Fitting a nanobody to a PilZ domain protein

How can a binder grip a surface made largely of loops, where oily side chains lie among charges and exposed backbone? It must cover the oily groups while giving polar ones a replacement for the water they lose. A site on a PilZ domain-containing protein from Thiotrichaceae poses this problem for a nanobody.

Target sequence: MENEYPPRPPRKELLFYLNILDEKTHEPLGHLVNLSNEGMMIIITDKLSAFQKGQVKNVSLQLPDFDEFTKKFINLQVEIRWMKPDINPTLYRIGCYFVEINSDDLPIIKQVQDVLGF

Starting nanobody: QVQLQESGGGTVQPGGSLKLSCSAAPETSFRITAMGWFRQAPGQEREFVAGIFLNINSPYYADSVKGRFTISRDNAMNAVYLQMNSVKAEDTAVYYCAALAFDPDDSEGVLEEYWGQGTQVTVSS

Structure prediction before any mutation:
Amino acid sequence: MENEYPPRPPRKELLFYLNILDEKTHEPLGHLVNLSNEGMMIIITDKLSAFQKGQVKNVSLQLPDFDEFTKKFINLQVEIRWMKPDINPTLYRIGCYFVEINSDDLPIIKQVQDVLGF
Amino acid sequence: QVQLQESGGGTVQPGGSLKLSCSAAPETSFRITAMGWFRQAPGQEREFVAGIFLNINSPYYADSVKGRFTISRDNAMNAVYLQMNSVKAEDTAVYYCAALAFDPDDSEGVLEEYWGQGTQVTVSS
Repeated sequence: MENEYPPRPPRKELLFYLNILDEKTHEPLGHLVNLSNEGMMIIITDKLSAFQKGQVKNVSLQLPDFDEFTKKFINLQVEIRWMKPDINPTLYRIGCYFVEINSDDLPIIKQVQDVLGF
Repeated sequence: QVQLQESGGGTVQPGGSLKLSCSAAPETSFRITAMGWFRQAPGQEREFVAGIFLNINSPYYADSVKGRFTISRDNAMNAVYLQMNSVKAEDTAVYYCAALAFDPDDSEGVLEEYWGQGTQVTVSS
């Protein structure tokens, strides 16, 4: 077979990934794949040119659709710290730190960590 | 890699019931945090059916199957089940098990998706 890499899943067939959106435009930027109290890691499939090391971006983190989450999104300001290919070469990992975090959002970030096992 | 094995597919009459099973290989060191089901009918995109977050034991469903399908788990067997009731012709598809897991060899702690090979469900009168 021509393709030695694992086939990536079709778009839109993501099991439990939470979306990361541009806060202003609401366009999808990528999917959350790691989260801490200090930052997050996102995977993107295209538009790497929309990310630059040192850039500060305003993003929205999608929250799980459970009763314990009263909001659908929280807004975060992040600094892009690094970018590199994933083990799947069609994907890129983007590492971000939170520039500032509201004290009201810290418990929500911890809840997301608990749900997804971060 | 997480190896997922589906079983329980087959032919069922409209209005009938069928139970699908999916198990992860017991020797994997990967930490699985979610499991679920997707389906794909011929000529269609793969669509979400049902899933469960294992850490909080919380099931969730696509609107098209709410009230008819139930997802459940067996912690001892590292397995999930899809009970399909009141099946319709529209439920005919290949059903794929999927999981989210952490690879112990990935030092960056990236949550990854893994897929089974699928099992056919056919609803016919």

Numbering is sequential along each chain and follows no antibody scheme. Structures and outcomes alike come from computation, not experiment. Each trial edits the working design, the best so far, and its edits are dropped unless said to be kept.

Binder Gly51 in CDR2 has no steady contact, while Leu111 in CDR3 pairs backbones with target Val33 and rests on Phe118. Could G51N and L111G boost affinity? No, they are predicted to reduce it greatly. No reliable pose emerges. Glycine may loosen CDR3, or asparagine may crowd CDR2.

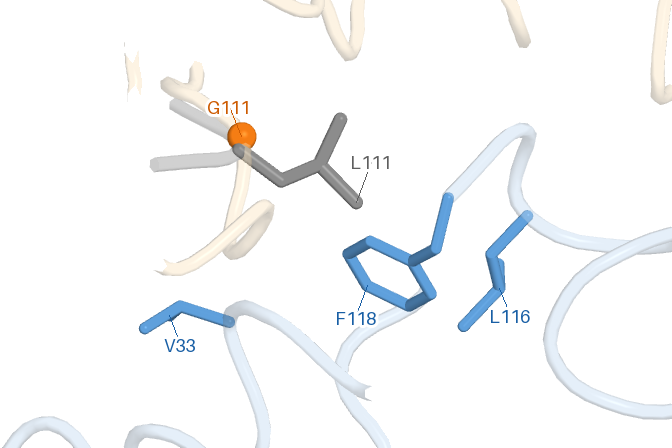
L111G, overlaid on the earlier pose near target Val33, Leu116 and Phe118, with the old side chain gray, the new residue orange and the target blue. Here and below, any dashes link polar atoms that lie close in one sampled model; only those that persist from model to model count as bonds in the text.

Binder Ser58 lies against target Phe66, Ala98 grazes target Leu15, and Leu100 covers target Leu15, Phe16 and Tyr17. If you tried S58P, A98I and L100R, what would you anticipate? A steep predicted decline. The complex has no dependable arrangement. Burying arginine's charge in an oily patch is one plausible cause.

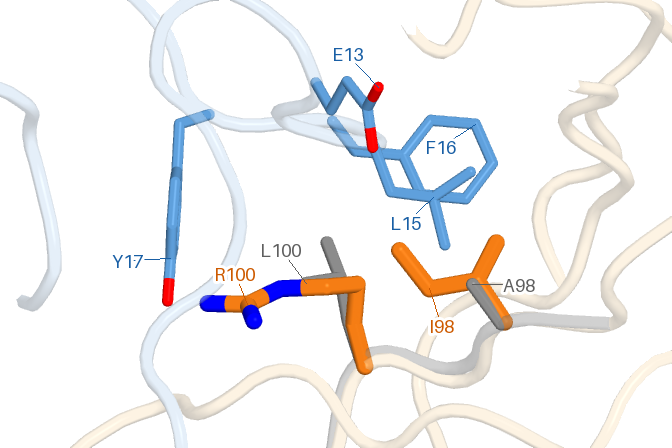
L100R and A98I, overlaid on the earlier pose near target Leu15, Phe16 and Tyr17.

In CDR2, Ile56 touches target Phe66 and Val115, and Ser58 shares that phenylalanine. After I56V and S58R, does the nanobody bind more or less tightly? More tightly, by prediction, and both edits are kept. Val56 meets target Asp114 and Val115, while Arg58 retains target Phe66 and forms a salt bridge with Glu68. Arginine probably suits a ring with an acid beside it, though valine may contribute.

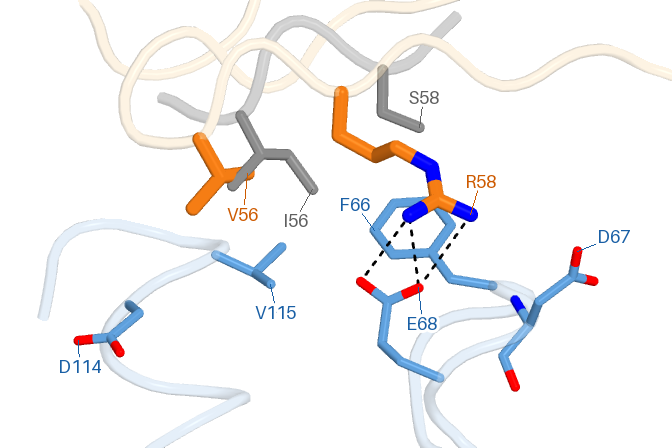
I56V and S58R with target Phe66, Glu68, Asp114 and Val115.

Gly36 in CDR1 brushes target Phe16, and the backbone of Gly109 in CDR3 hydrogen-bonds to target Asn34. Do G36S and G109L improve binding? No, predicted binding is worse. Leu109 preserves the bond, and Ser36 presses against target Phe16. Space at binder position 36 may be tight, but the contacts show no clear fault.

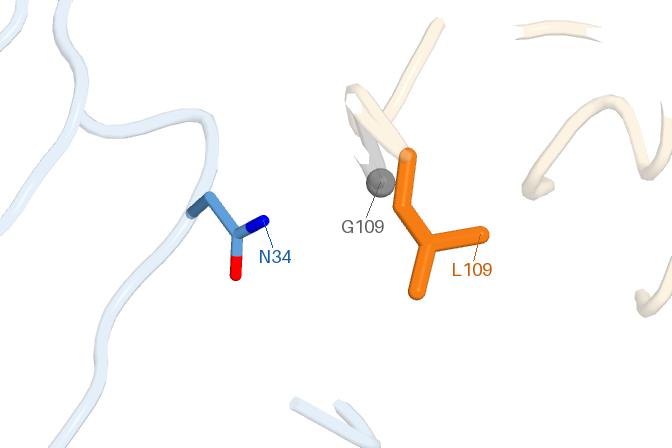
G109L with target Asn34.

Binder Gly109 bonds to target Asn34, while Glu112 sits near a like charge, target Asp86. Could G109S and E112N strengthen binding? No, it is expected to stay level. Ser109 keeps the bond and Asn112 skims target Tyr17. Any relief from repulsion may be offset elsewhere, as binder Asp106 loses its salt bridge to target Arg93.

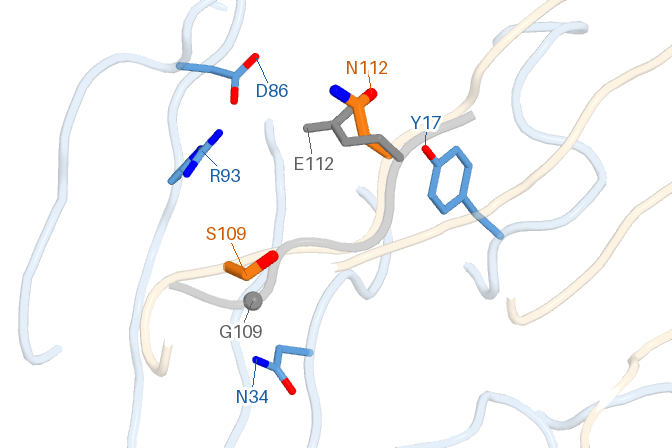
E112N and G109S with target Tyr17, Asn34, Asp86 and Arg93.

Binder Asn55 lightly touches target Asp114, Val115 and Gly117, and Phe102 lies on target Gly117 and Phe118. What would you expect from N55G and F102R? A decline in modelled binding. Gly55 has no steady contact, while Arg102 still meets target Phe118 and bonds to the Gly117 backbone. That bond may not repay the loss of a ring and a looser CDR2.

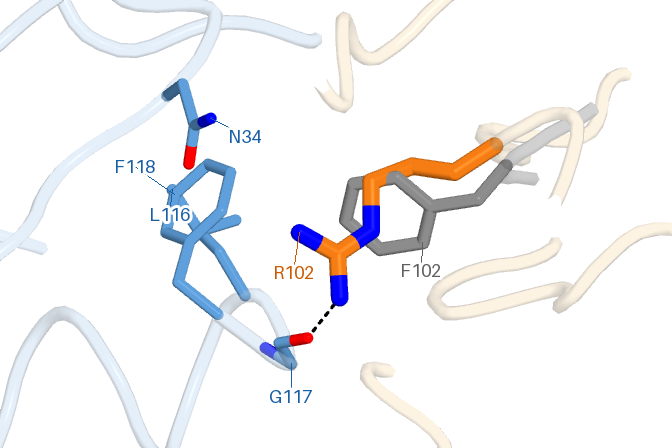
F102R with target Gly117 and Phe118.

Thr33 in CDR1 bonds to the backbone of target Leu116, and binder Glu112 remains near target Asp86. After T33S and E112M, is binding tighter or weaker? It is computed to be tighter, and both edits are kept. Ser33 holds the same bond, Met112 reaches target Ile87, and binder Asn55 regains a backbone partner in target Asp114. These contacts may help, but neither edit is tested alone.

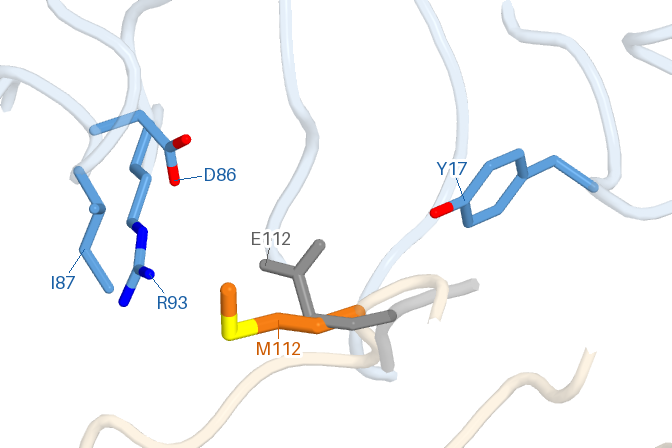
E112M with target Tyr17, Asp86 and Ile87.

Binder Arg58 engages target Phe66 and Glu68, Tyr60 now only grazes target Leu15 and Phe16, and Ser107 brushes target Met41. Do R58L, Y60S and S107L improve binding? No, they are predicted to weaken it. Leu58 stays on target Phe66, Ser60 just reaches it, and Leu107 finds no steady partner. The missing salt bridge is a likely contributor.

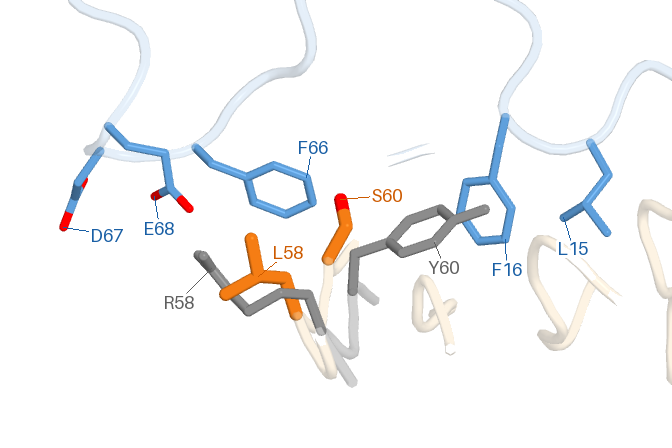
R58L and Y60S with target Leu15, Phe16, Phe66 and Glu68.

Binder Gly36 borders target Phe16, Arg58 holds target Phe66 and Glu68, and Leu111 fits against target Val33 and Phe118. Could G36R, R58N and L111F raise affinity? No, predicted affinity falls sharply. Without a trustworthy pose, new contacts cannot be read. Extra bulk at two snug positions may compound the loss of Arg58.

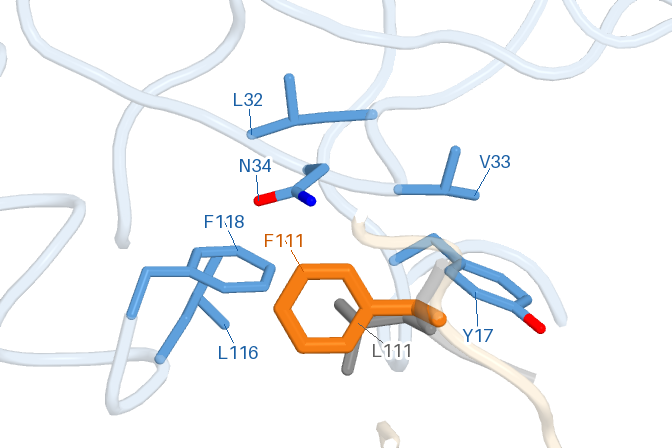
L111F, overlaid on the earlier pose near target Tyr17, Val33 and Phe118.

Arg31 in CDR1 bonds to the backbone of target Gly117, Arg58 meets target Phe66 and Glu68, and Leu100 covers target Phe16 and Tyr17. What outcome would you anticipate for R31G, R58K and L100I? A predicted decline. Lys58 and Ile100 preserve their partners, but Gly31 has none. Losing that backbone bond may matter, although the two conservative edits could also fit less well.

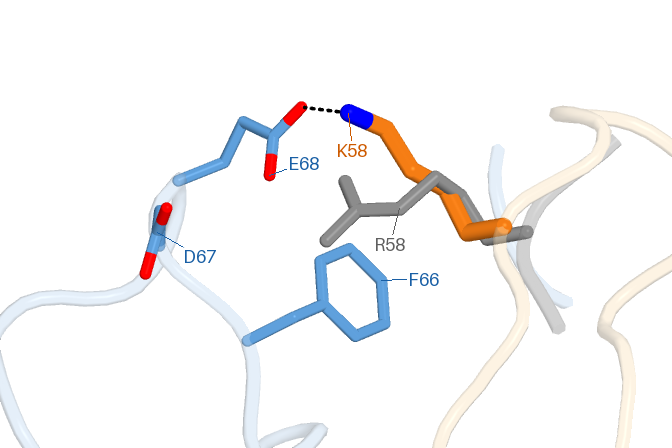
R58K with target Phe66, Asp67 and Glu68.

Phe53 in CDR2 nestles among target Phe66, Val115 and Leu116, while Leu100 rests on target Phe16 and Tyr17. After F53S and L100S, does the nanobody hold more or less firmly? Far less firmly, the prediction says. The pose shifts, Ser53 bonds to the backbones of target Asp114 and Val115, and Ser100 scarcely reaches target Leu15. Small polar groups probably cannot replace the buried hydrophobic surface.

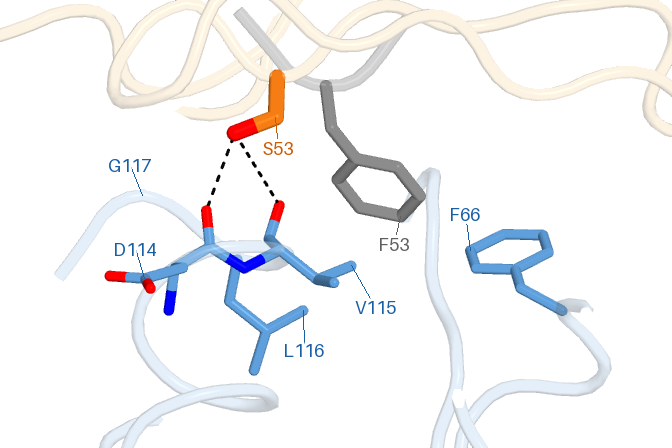
F53S with target Phe66, Asp114, Val115 and Leu116.

Binder Asn55 bonds to target Asp114 and touches Gly117, while Val110 in CDR3 contacts target Val33, Met41 and Arg93. Do N55G and V110P improve binding? No, modelled binding worsens. Gly55 makes only glancing contact, and Pro110 loses target Met41. Either loss could be responsible, as could altered loop flexibility.

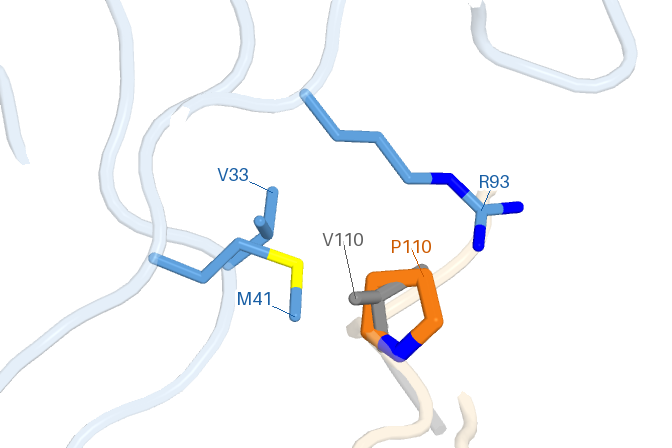
V110P with target Val33, Met41 and Arg93.

In CDR3, Leu100 covers target Phe16 and Tyr17, Phe102 meets target Gly117 and Phe118, and Leu111 grips target Val33 and Phe118. Could L100I, F102A and L111R boost binding? No, a large loss is predicted. In a shifted pose, Ile100 keeps its partners and Ala102 has none. Arg111 retains its backbone pairing and target Phe118, adding a bond to target Gly117. Poorer hydrophobic cover around the target's chain end is a plausible reason.

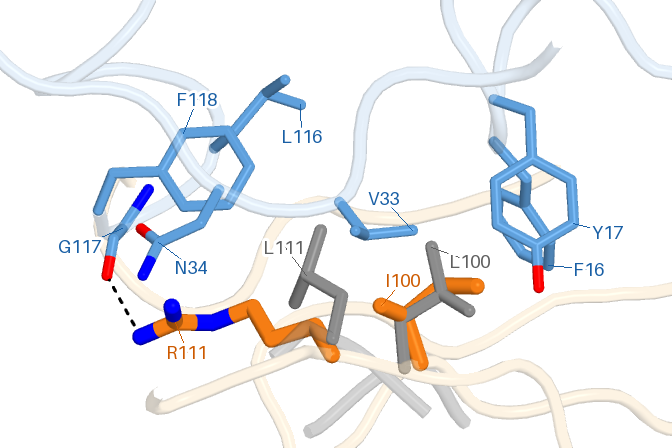
L111R and L100I with target Phe16, Tyr17, Val33, Gly117 and Phe118.

Binder Phe53 touches target Phe66, Val115 and Leu116, and Gly109 bonds to target Asn34. If you tried F53W and G109L, what would follow? A predicted improvement, so both are kept. Trp53 adds target Leu18 and Pro64, while Leu109 adds target Phe118. The larger ring probably fills the hydrophobic hollow better, though the two effects cannot be separated.

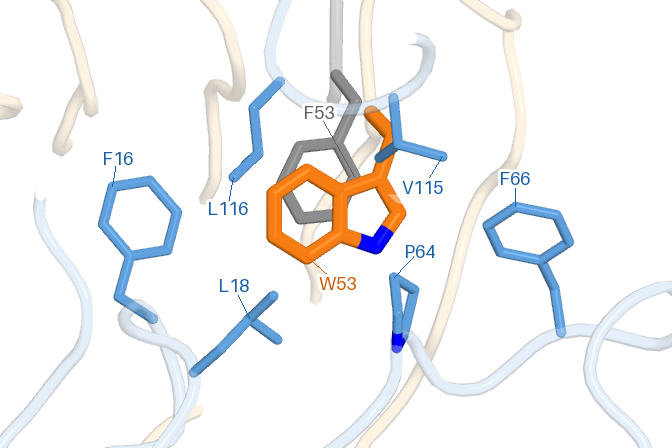
F53W with target Leu18, Pro64, Phe66, Val115 and Leu116.

Binder Trp53 spans target Leu18, Pro64, Phe66, Val115 and Leu116, while Met112 now merely brushes target Tyr17. After W53V and M112Y, is binding stronger or weaker? Much weaker, as computed. No convincing pose is found. Valine is probably too short for the hollow, and tyrosine may bring its own cost.

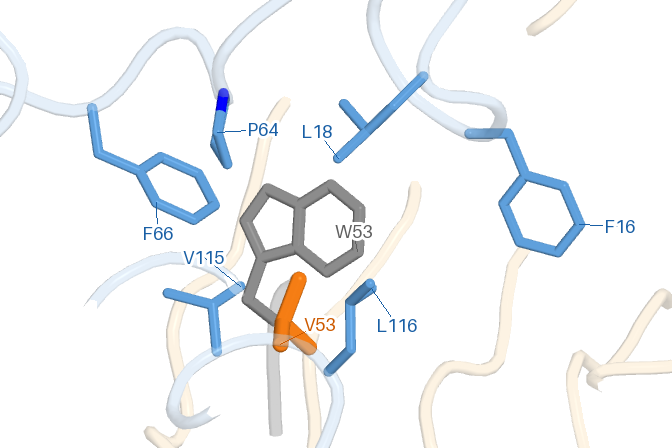
W53V, overlaid on the earlier pose near target Leu18, Pro64 and Phe66.

Binder Gly36 just reaches target Phe16, and Trp53 occupies the same hollow. Do G36F and W53L improve binding? No, they make predicted binding far worse. Phe36 meets target Phe16, but the pose moves and Leu53 retains only target Phe66. An underfilled hollow and crowding at binder position 36 could both contribute.

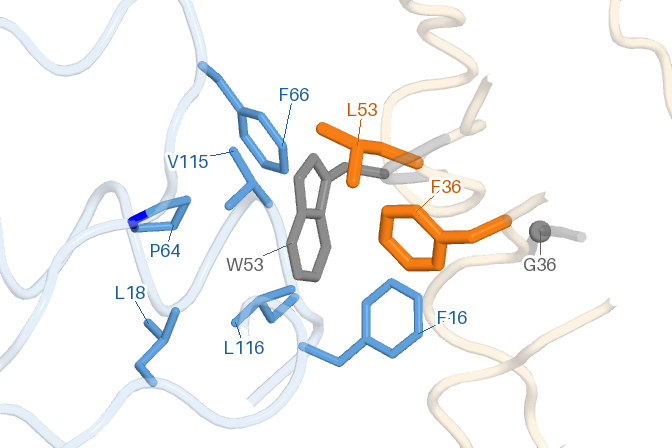
W53L and G36F with target Phe16, Leu18, Pro64 and Phe66.

Thr28 in CDR1 has no steady contact, Leu109 engages target Asn34 and Phe118, and Met112 skims target Tyr17. Could T28S, L109N and M112E boost affinity? Yes, they are predicted to, and all three are kept. Ser28 remains unengaged, Asn109 grazes target Val33 and Asn34, and Glu112 grazes target Tyr17. These contacts do not explain the gain. It may be indirect, since binder framework Arg46 now forms a salt bridge with target Glu13 and rests on Leu15.

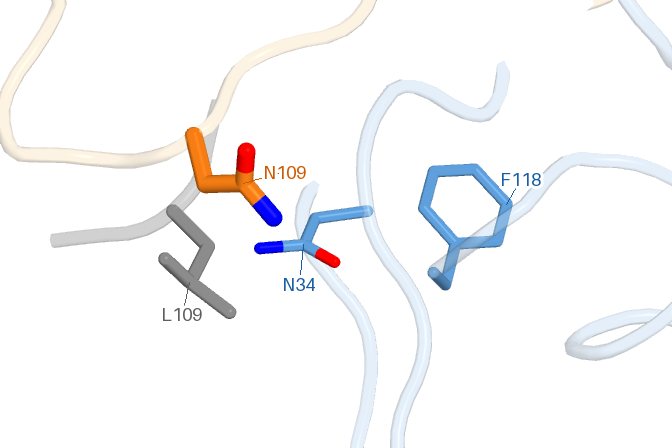
L109N with target Asn34 and Phe118.

This working design is the best overall, with predicted binding far better than at the start. It carries T28S, T33S, F53W, I56V, S58R and G109N, with Glu112 restored.

Final nanobody: QVQLQESGGGTVQPGGSLKLSCSAAPESSFRISAMGWFRQAPGQEREFVAGIWLNVNRPYYADSVKGRFTISRDNAMNAVYLQMNSVKAEDTAVYYCAALAFDPDDSENVLEEYWGQGTQVTVSS

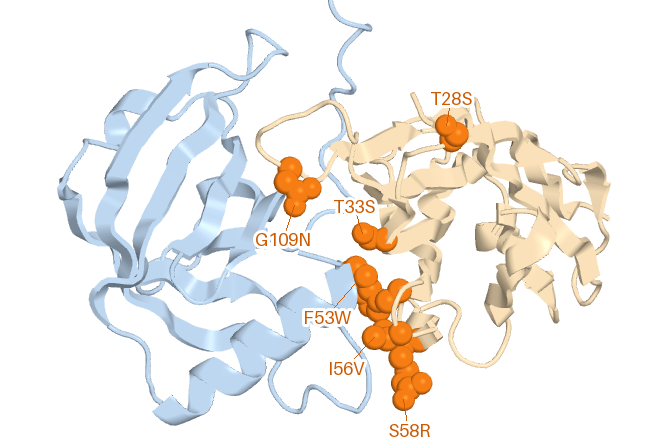
The final complex, with the target pale blue, the binder pale orange and side chains that differ from the start as orange spheres.

What does this target want from a binder? The predictions favor a large aromatic at binder position 53, ideally tryptophan, and arginine at 58 to span target Phe66 and Glu68. They favor hydrophobic Leu100, Phe102, Val110 and Leu111 in CDR3, covering target Phe16, Tyr17, Val33, Met41 and Phe118. Around these, polar binder residues Arg31, Ser33, Asn55 and Glu113 satisfy the target's backbone, while Arg46, Asp106 and Glu108 meet opposite charges.

Binder positions 109 and 112 accept varied side chains. Although the edits always come in groups, the predictions argue against enlarging Gly36, shrinking the rings at 53 and 102, removing the charge at 58, or placing polar residues in the hydrophobic part of CDR3.